Reshaping a minibinder against an Hpt domain protein

The target is an Hpt domain-containing protein from Bdellovibrionota, or possibly one domain of it. Its site is largely helical, a nonpolar patch bordered by charged, mostly basic, side chains.

Target sequence: MEVPEAMQTRYVERRKQDLEVCRKNLALQKFSELEKVGHQLKGNGVTFGFDDISVIGKRMEVAAAEANVHEMEKALKDLSHWVKQHLN

Starting minibinder, 69 residues: QQQQQQQLERRIDDLWREAEKATSKEQLMEAIKDFVETVKKEAPGVSPNSIKIAVGLALDARSDLVDQQ

Predicted structure:
Amino acid sequence: MEVPEAMQTRYVERRKQDLEVCRKNLALQKFSELEKVGHQLKGNGVTFGFDDISVIGKRMEVAAAEANVHEMEKALKDLSHWVKQHLN
Amino acid sequence: QQQQQQQLERRIDDLWREAEKATSKEQLMEAIKDFVETVKKEAPGVSPNSIKIAVGLALDARSDLVDQQ
Repeated sequence: MEVPEAMQTRYVERRKQDLEVCRKNLALQKFSELEKVGHQLKGNGVTFGFDDISVIGKRMEVAAAEANVHEMEKALKDLSHWVKQHLN
Repeated sequence: QQQQQQQLERRIDDLWREAEKATSKEQLMEAIKDFVETVKKEAPGVSPNSIKIAVGLALDARSDLVDQQ
């Protein structure tokens, strides 16, 4: 599917917003909110053809369900790296 | 309890704003120190883990300053 560049840019900006919200929720230990975002990323990554995002989302979902801060920190680092690679 | 969480949220927001503004490792560490001291005063019932997590995330966000030789 040909996705317009503007739609891809919006996708990346939304992931940047997700990253910022997730960092705050992790510091507040709001694991149910983190699980929801992980689930969303797992699904929308497939839709946009970004397997990396889907893998990160799955890791976030599992880490949140287990209240595993260390694994969540690792997943958010990977999300940050992905966002930086895709910002113009 | 809700009051302490609201204070923690405000201090976390302040920490991230100061971390974003920081231009050196020293400025970043000063912001972290101020955050920890302020939270201990204003929200003493807050989990130490929340403080630890917030500090770790600020360091991760500014690894460009932390990883400098």

All complexes described here are computer models, and all outcomes are predictions drawn from them, not measurements.

At the start, binder helix 1 rests L8, E9 and I12 on target L28 and W16 on target R23, while its E9 and D13 pair with target lysines. Binder helix 3 sets S50, I53 and L57 around target L26 and A27, and its D60 pairs with target K77. Each design is made from the running best, initially this starting sequence, and compared with it. Swaps always refer to the binder.

1. S50I/I53V alters helix 3, where S50 hydrogen-bonds to target Q29 and the A27 backbone, and I53 lies against target L26, A27, Q29 and V69. The prediction for S50I/I53V on the target: probable impairment, and a large one. No reliable bound arrangement emerges. Isoleucine lacks serine's hydroxyl and valine offers less nonpolar surface, but this design cannot separate the two effects.

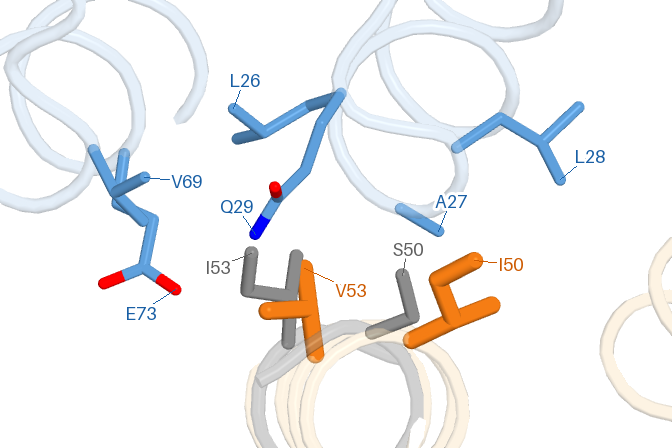
S50I/I53V near target L26, A27, Q29 and V69, with old side chains gray, new ones orange and target residues blue. Here and below, any dashes link polar atoms that lie close in one sampled model; the text counts only contacts that most of the models share.

2. E9K reverses the charge of a helix 1 residue that touches target L28 and forms a salt bridge with target K30. The E9K variant is predicted to bind the target far worse. The model cannot place it with confidence, plausibly because attraction to a lysine-rich edge has become repulsion.

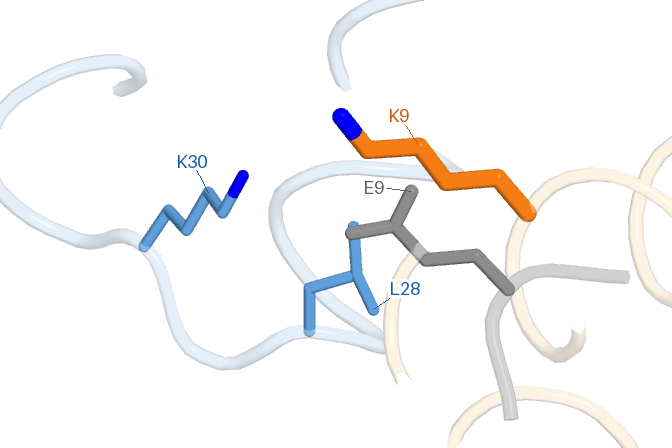
E9K beside target L28 and K30.

3. E18R/S50I/D67N removes the hydrogen-bonding serine along with acids in helices 1 and 4 that have no lasting target contact. Against the target, this form is predicted to perform far worse than the running best. Its placement is uncertain. S50I is the natural suspect as the only interface swap, although the added net positive charge could also matter.

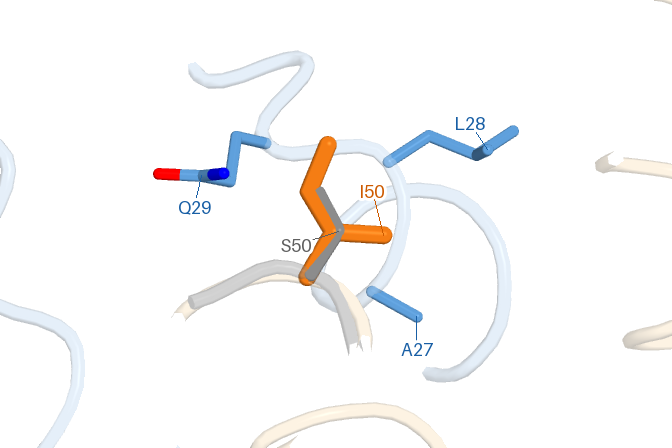
S50I, overlaid on the earlier pose, near target A27, L28 and Q29.

4. E9D/I12E/D13N changes three helix 1 residues: E9 and I12 cover target L28, while E9 and D13 pair with target K30 and K24, respectively. The bottom line is much poorer predicted binding. There is no dependable complex to inspect. A shortened acid, a charge beside leucine and a neutralized salt bridge could each contribute.

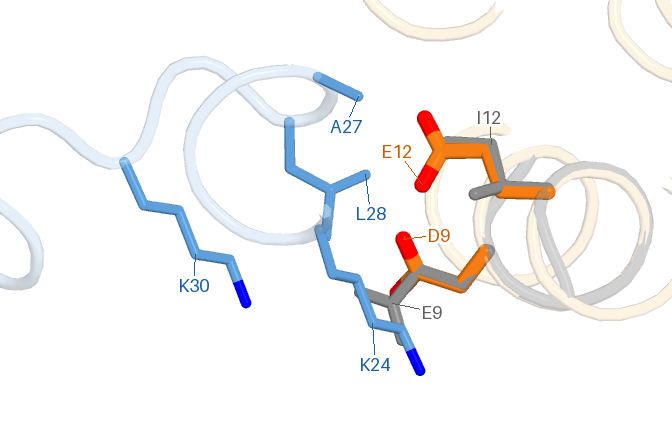
E9D/I12E, overlaid on the earlier pose, with target K24, A27, L28 and K30.

5. E9R/S50P replaces both the partner of target K30 and the serine bonded to target A27 and Q29. The expectation is that E9R/S50P greatly weakens binding. The binder finds no clear position. Arginine may repeat the charge problem of E9K, while proline has no hydroxyl and may distort helix 3.

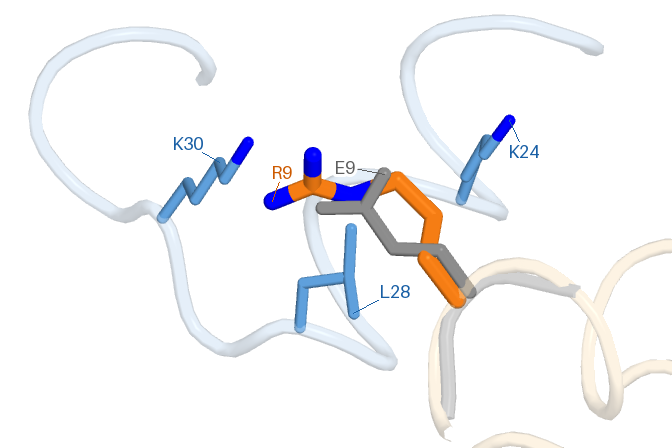
E9R, superimposed on the earlier pose, near target K24, L28 and K30.

6. S50I now stands alone, removing the hydroxyl that faces target A27 and Q29. The computed verdict: a far worse binder. Again no convincing complex forms, so this swap suffices to upset the starting design, which apparently relies on the serine's hydrogen bonds. The starting sequence remains the running best.

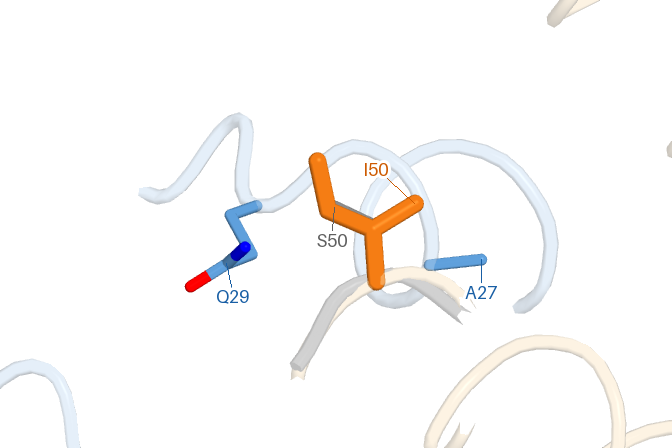
S50I, superimposed on the earlier pose, beside target A27 and Q29.

7. N49E/K52R/G56S changes helix 3, where N49 only grazes target Q29, and K52 and G56 have no consistent partner. The prediction on the target: probable improvement, by a wide margin. R52 forms a salt bridge with target E73, S56 hydrogen-bonds to target K77, and E49 brushes target Q29 and V69. Elsewhere, E9 and I12 engage target K24 and D60 gains a backbone hydrogen bond with target K84, while I53 leaves target Q29. The new polar links probably secure helix 3 along more of its length, though no single swap can be credited. All three are carried forward.

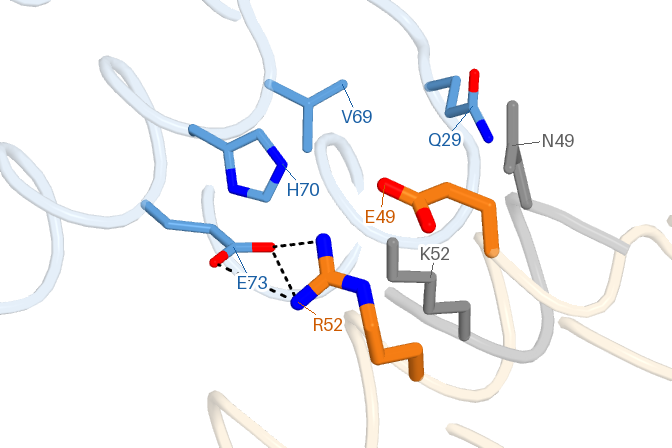
N49E/K52R with target Q29, V69, H70 and E73.

8. S47A/I53R alters a loop serine that skims target Q29 and the isoleucine seated on target L26, A27 and V69. The variant binds the target far worse, according to the model. Its contacts cannot be trusted, but a long, charged arginine probably suits that nonpolar patch poorly. A contribution from S47A remains possible.

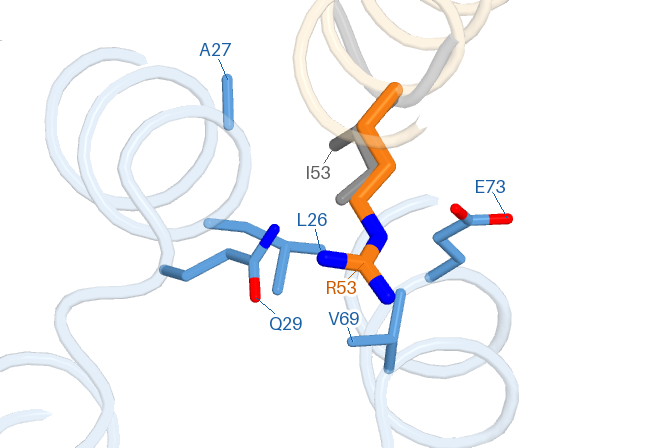
I53R, overlaid on the earlier pose, among target L26, A27, V69 and E73.

9. E9L/E20K/R52Q replaces the salt-bridge partners of target K24 and E73, plus E20, a helix 1 residue without regular contact. Against the target, this form is expected to fall far below the running best. No well-defined complex results, perhaps because two charge pairs disappear together.

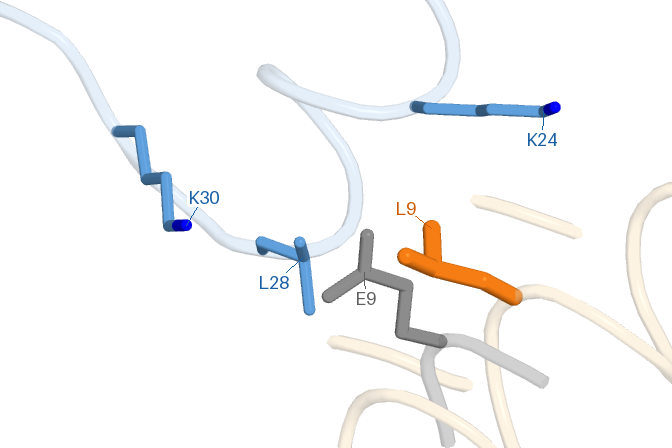
E9L near target K24, L28 and K30.

10. S50I returns in the revised helix 3, where serine still bonds to target A27 and Q29. Bottom line on S50I: much poorer modelled binding. The binder has no settled placement, suggesting that the contacts added in design 7 cannot make up for those bonds.

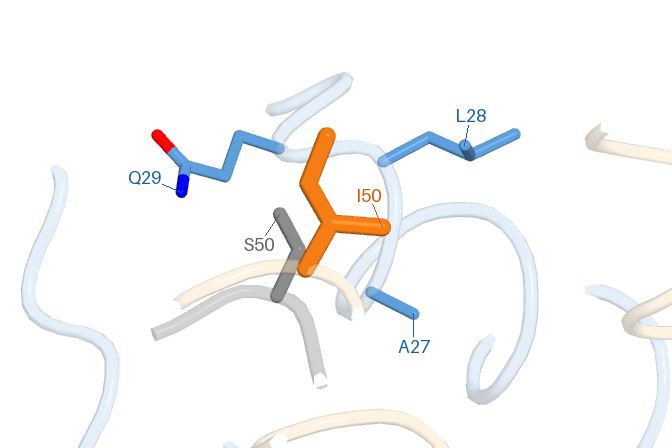
S50I beside target A27, L28 and Q29.

11. K33R exchanges one basic residue for another at a helix 2 position with no sustained target contact. The prediction is that K33R leaves binding about unchanged. Arginine finds no partner either, which likely explains the indifference, and K33 stays.

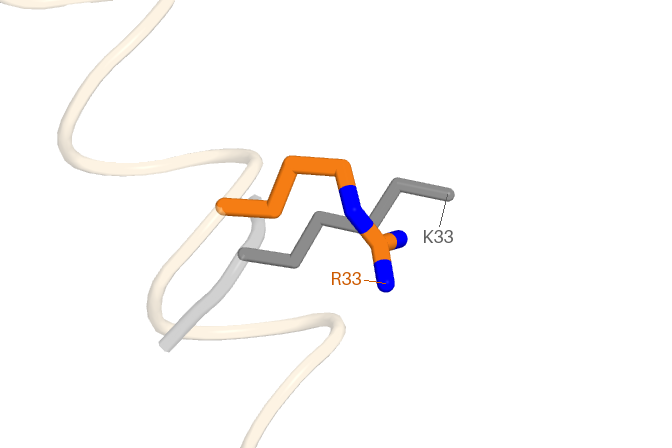
K33R, with no target residue near enough to draw.

12. R52F puts an aromatic ring in place of the arginine paired with target E73. The modelled result: a far worse binder. F52 makes no stable contact, and D60 and S63 lose their hydrogen bonds to target K84. Meanwhile E9 switches from target K24 to K30, and I53 regains target Q29. This partial return to the starting contacts suggests that the R52 salt bridge helps position the whole binder.

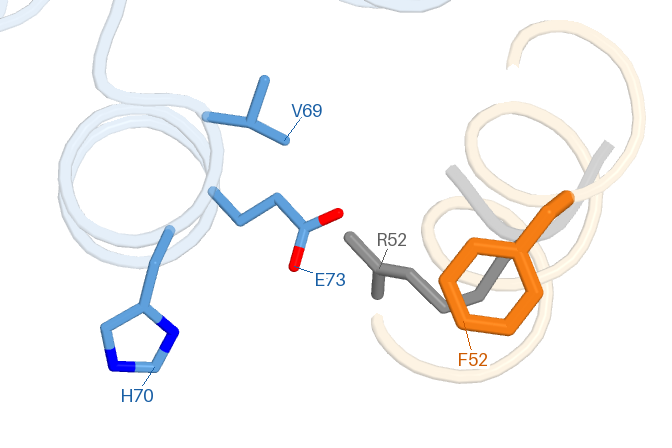
R52F near target V69, H70 and E73.

13. I53V trims one carbon from the side chain lying on target L26, A27 and V69. I53V on the target, as computed: probable improvement. Valine keeps target L26 and A27, while binder E49 now settles against target V69. The smaller residue may let helix 3 seat more comfortably, a benefit invisible beside S50I in design 1. V53 is kept.

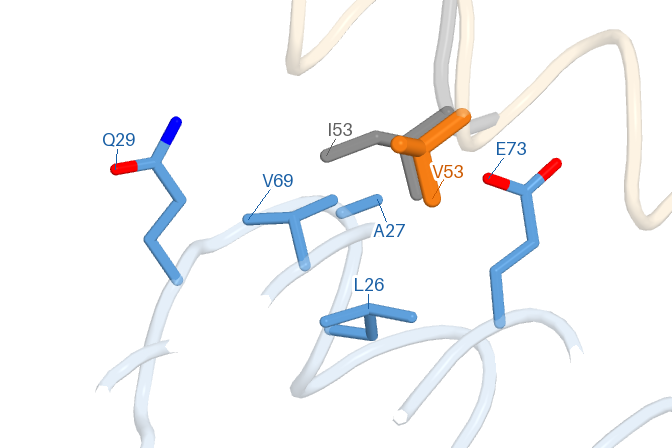
I53V among target L26, A27, Q29, V69 and E73.

14. Q5H/A54T changes Q5 in helix 1, which touches target L28 and hydrogen-bonds to its backbone, and A54 in helix 3, which just reaches target A27. The variant is predicted to bind the target better. H5 and T54 make only glancing contact with those same residues, which does not explain the gain. However, V53 adds packing against target V69 and E73, and L57 against target L76, so helix 3 may have shifted. Both swaps enter the running best.

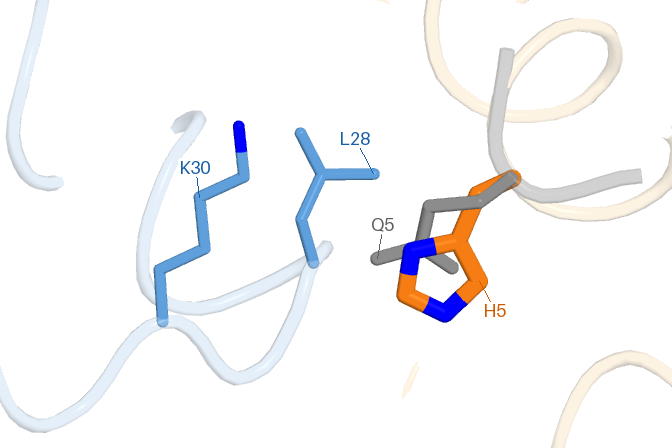
Q5H beside target L28 and K30.

15. S50I is applied to this new background, again removing hydrogen bonds to target A27 and Q29. Against the target, the S50I form is modelled on a par with the running best. I50 lies on target A27, Q29 and V69, and T54 takes over from V53 against target A27. The interface may now be secure enough to trade hydrogen bonds for nonpolar contact. With no clear gain, S50 stays.

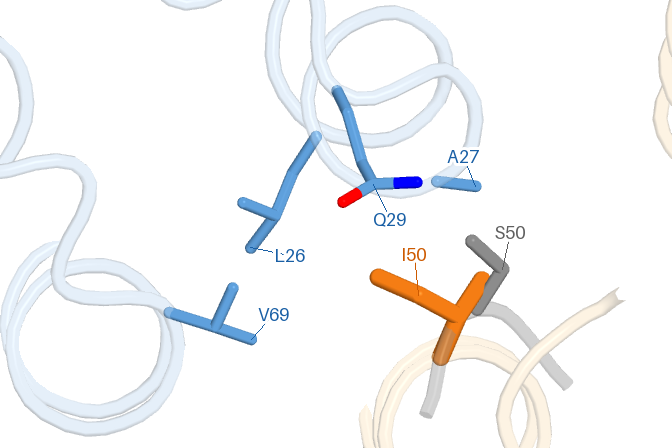
S50I with target L26, A27, Q29 and V69.

16. I12L moves the branch point of a helix 1 side chain resting on target L28. Bottom line on I12L: improved predicted binding. Leucine spans target K24, A27 and L28, and S50 gains packing against target A27, although V53 loses that contact and E9 lets go of target K24. Leucine's shape probably fits this patch better, and its preference for helices may help. The swap is kept.

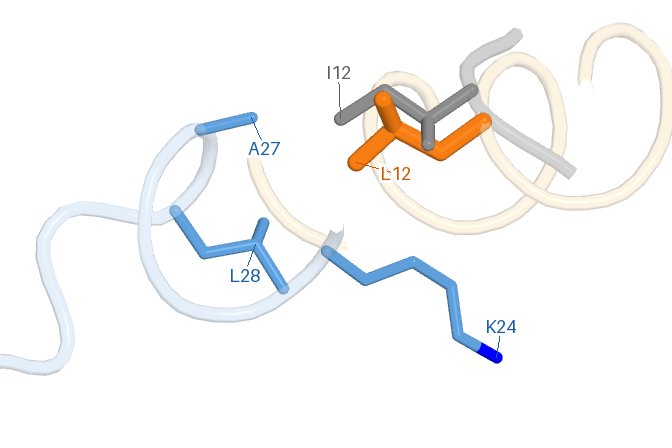
I12L beside target K24, A27 and L28.

17. K33D reverses the charge at the helix 2 position that has no target partner. The expectation is that K33D leaves binding essentially unchanged. Aspartate also stays clear of the target, so charge here seems to matter little. K33 is retained.

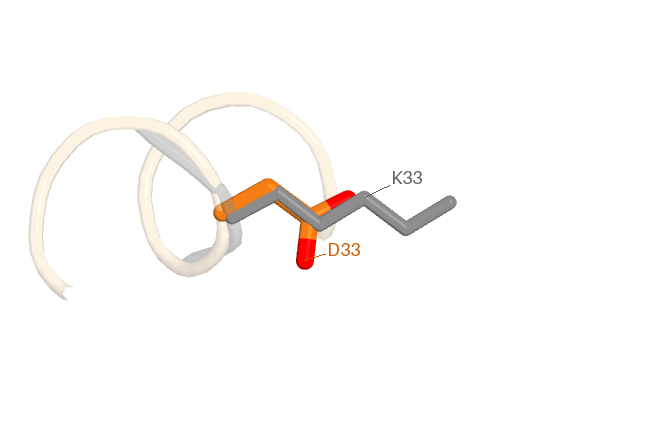
K33D, with no target residue close enough to show.

The overall best is design 16, which carries Q5H/I12L/N49E/K52R/I53V/A54T/G56S. Its interface is modelled with confidence, and it is predicted to bind far better than the start.

Final sequence: QQQQHQQLERRLDDLWREAEKATSKEQLMEAIKDFVETVKKEAPGVSPESIRVTVSLALDARSDLVDQQ

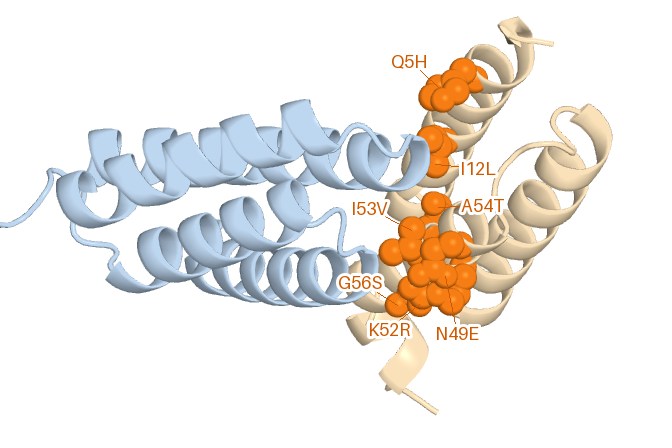
The final complex, with the target pale blue, the binder pale orange and side chains that differ from the start as orange spheres.

For this target, the predictions favor a nonpolar center built from two binder helices. Helix 1 supplies L8 and L12 over target L28, and W16 against target R23. Helix 3 supplies a compact V53 on target L26 and V69, and L57 against target R23, L76 and K77.

Around that center they favor matched polar groups: arginine at binder position 52 for target E73, serine at 50 for the target A27 backbone, serine at 56 for target E73 and K77, and an acid at 13 for target K24. Binder D60, A61 and S63 extend the hydrogen bonding to target K84.

The predictions argue against replacing R52 with phenylalanine or putting a positive charge at binder position 9 and, less certainly because those swaps came with others, against charges at 12 and 53. Isoleucine at 50 is tolerated only in a better-packed background, while position 33 accepts either charge.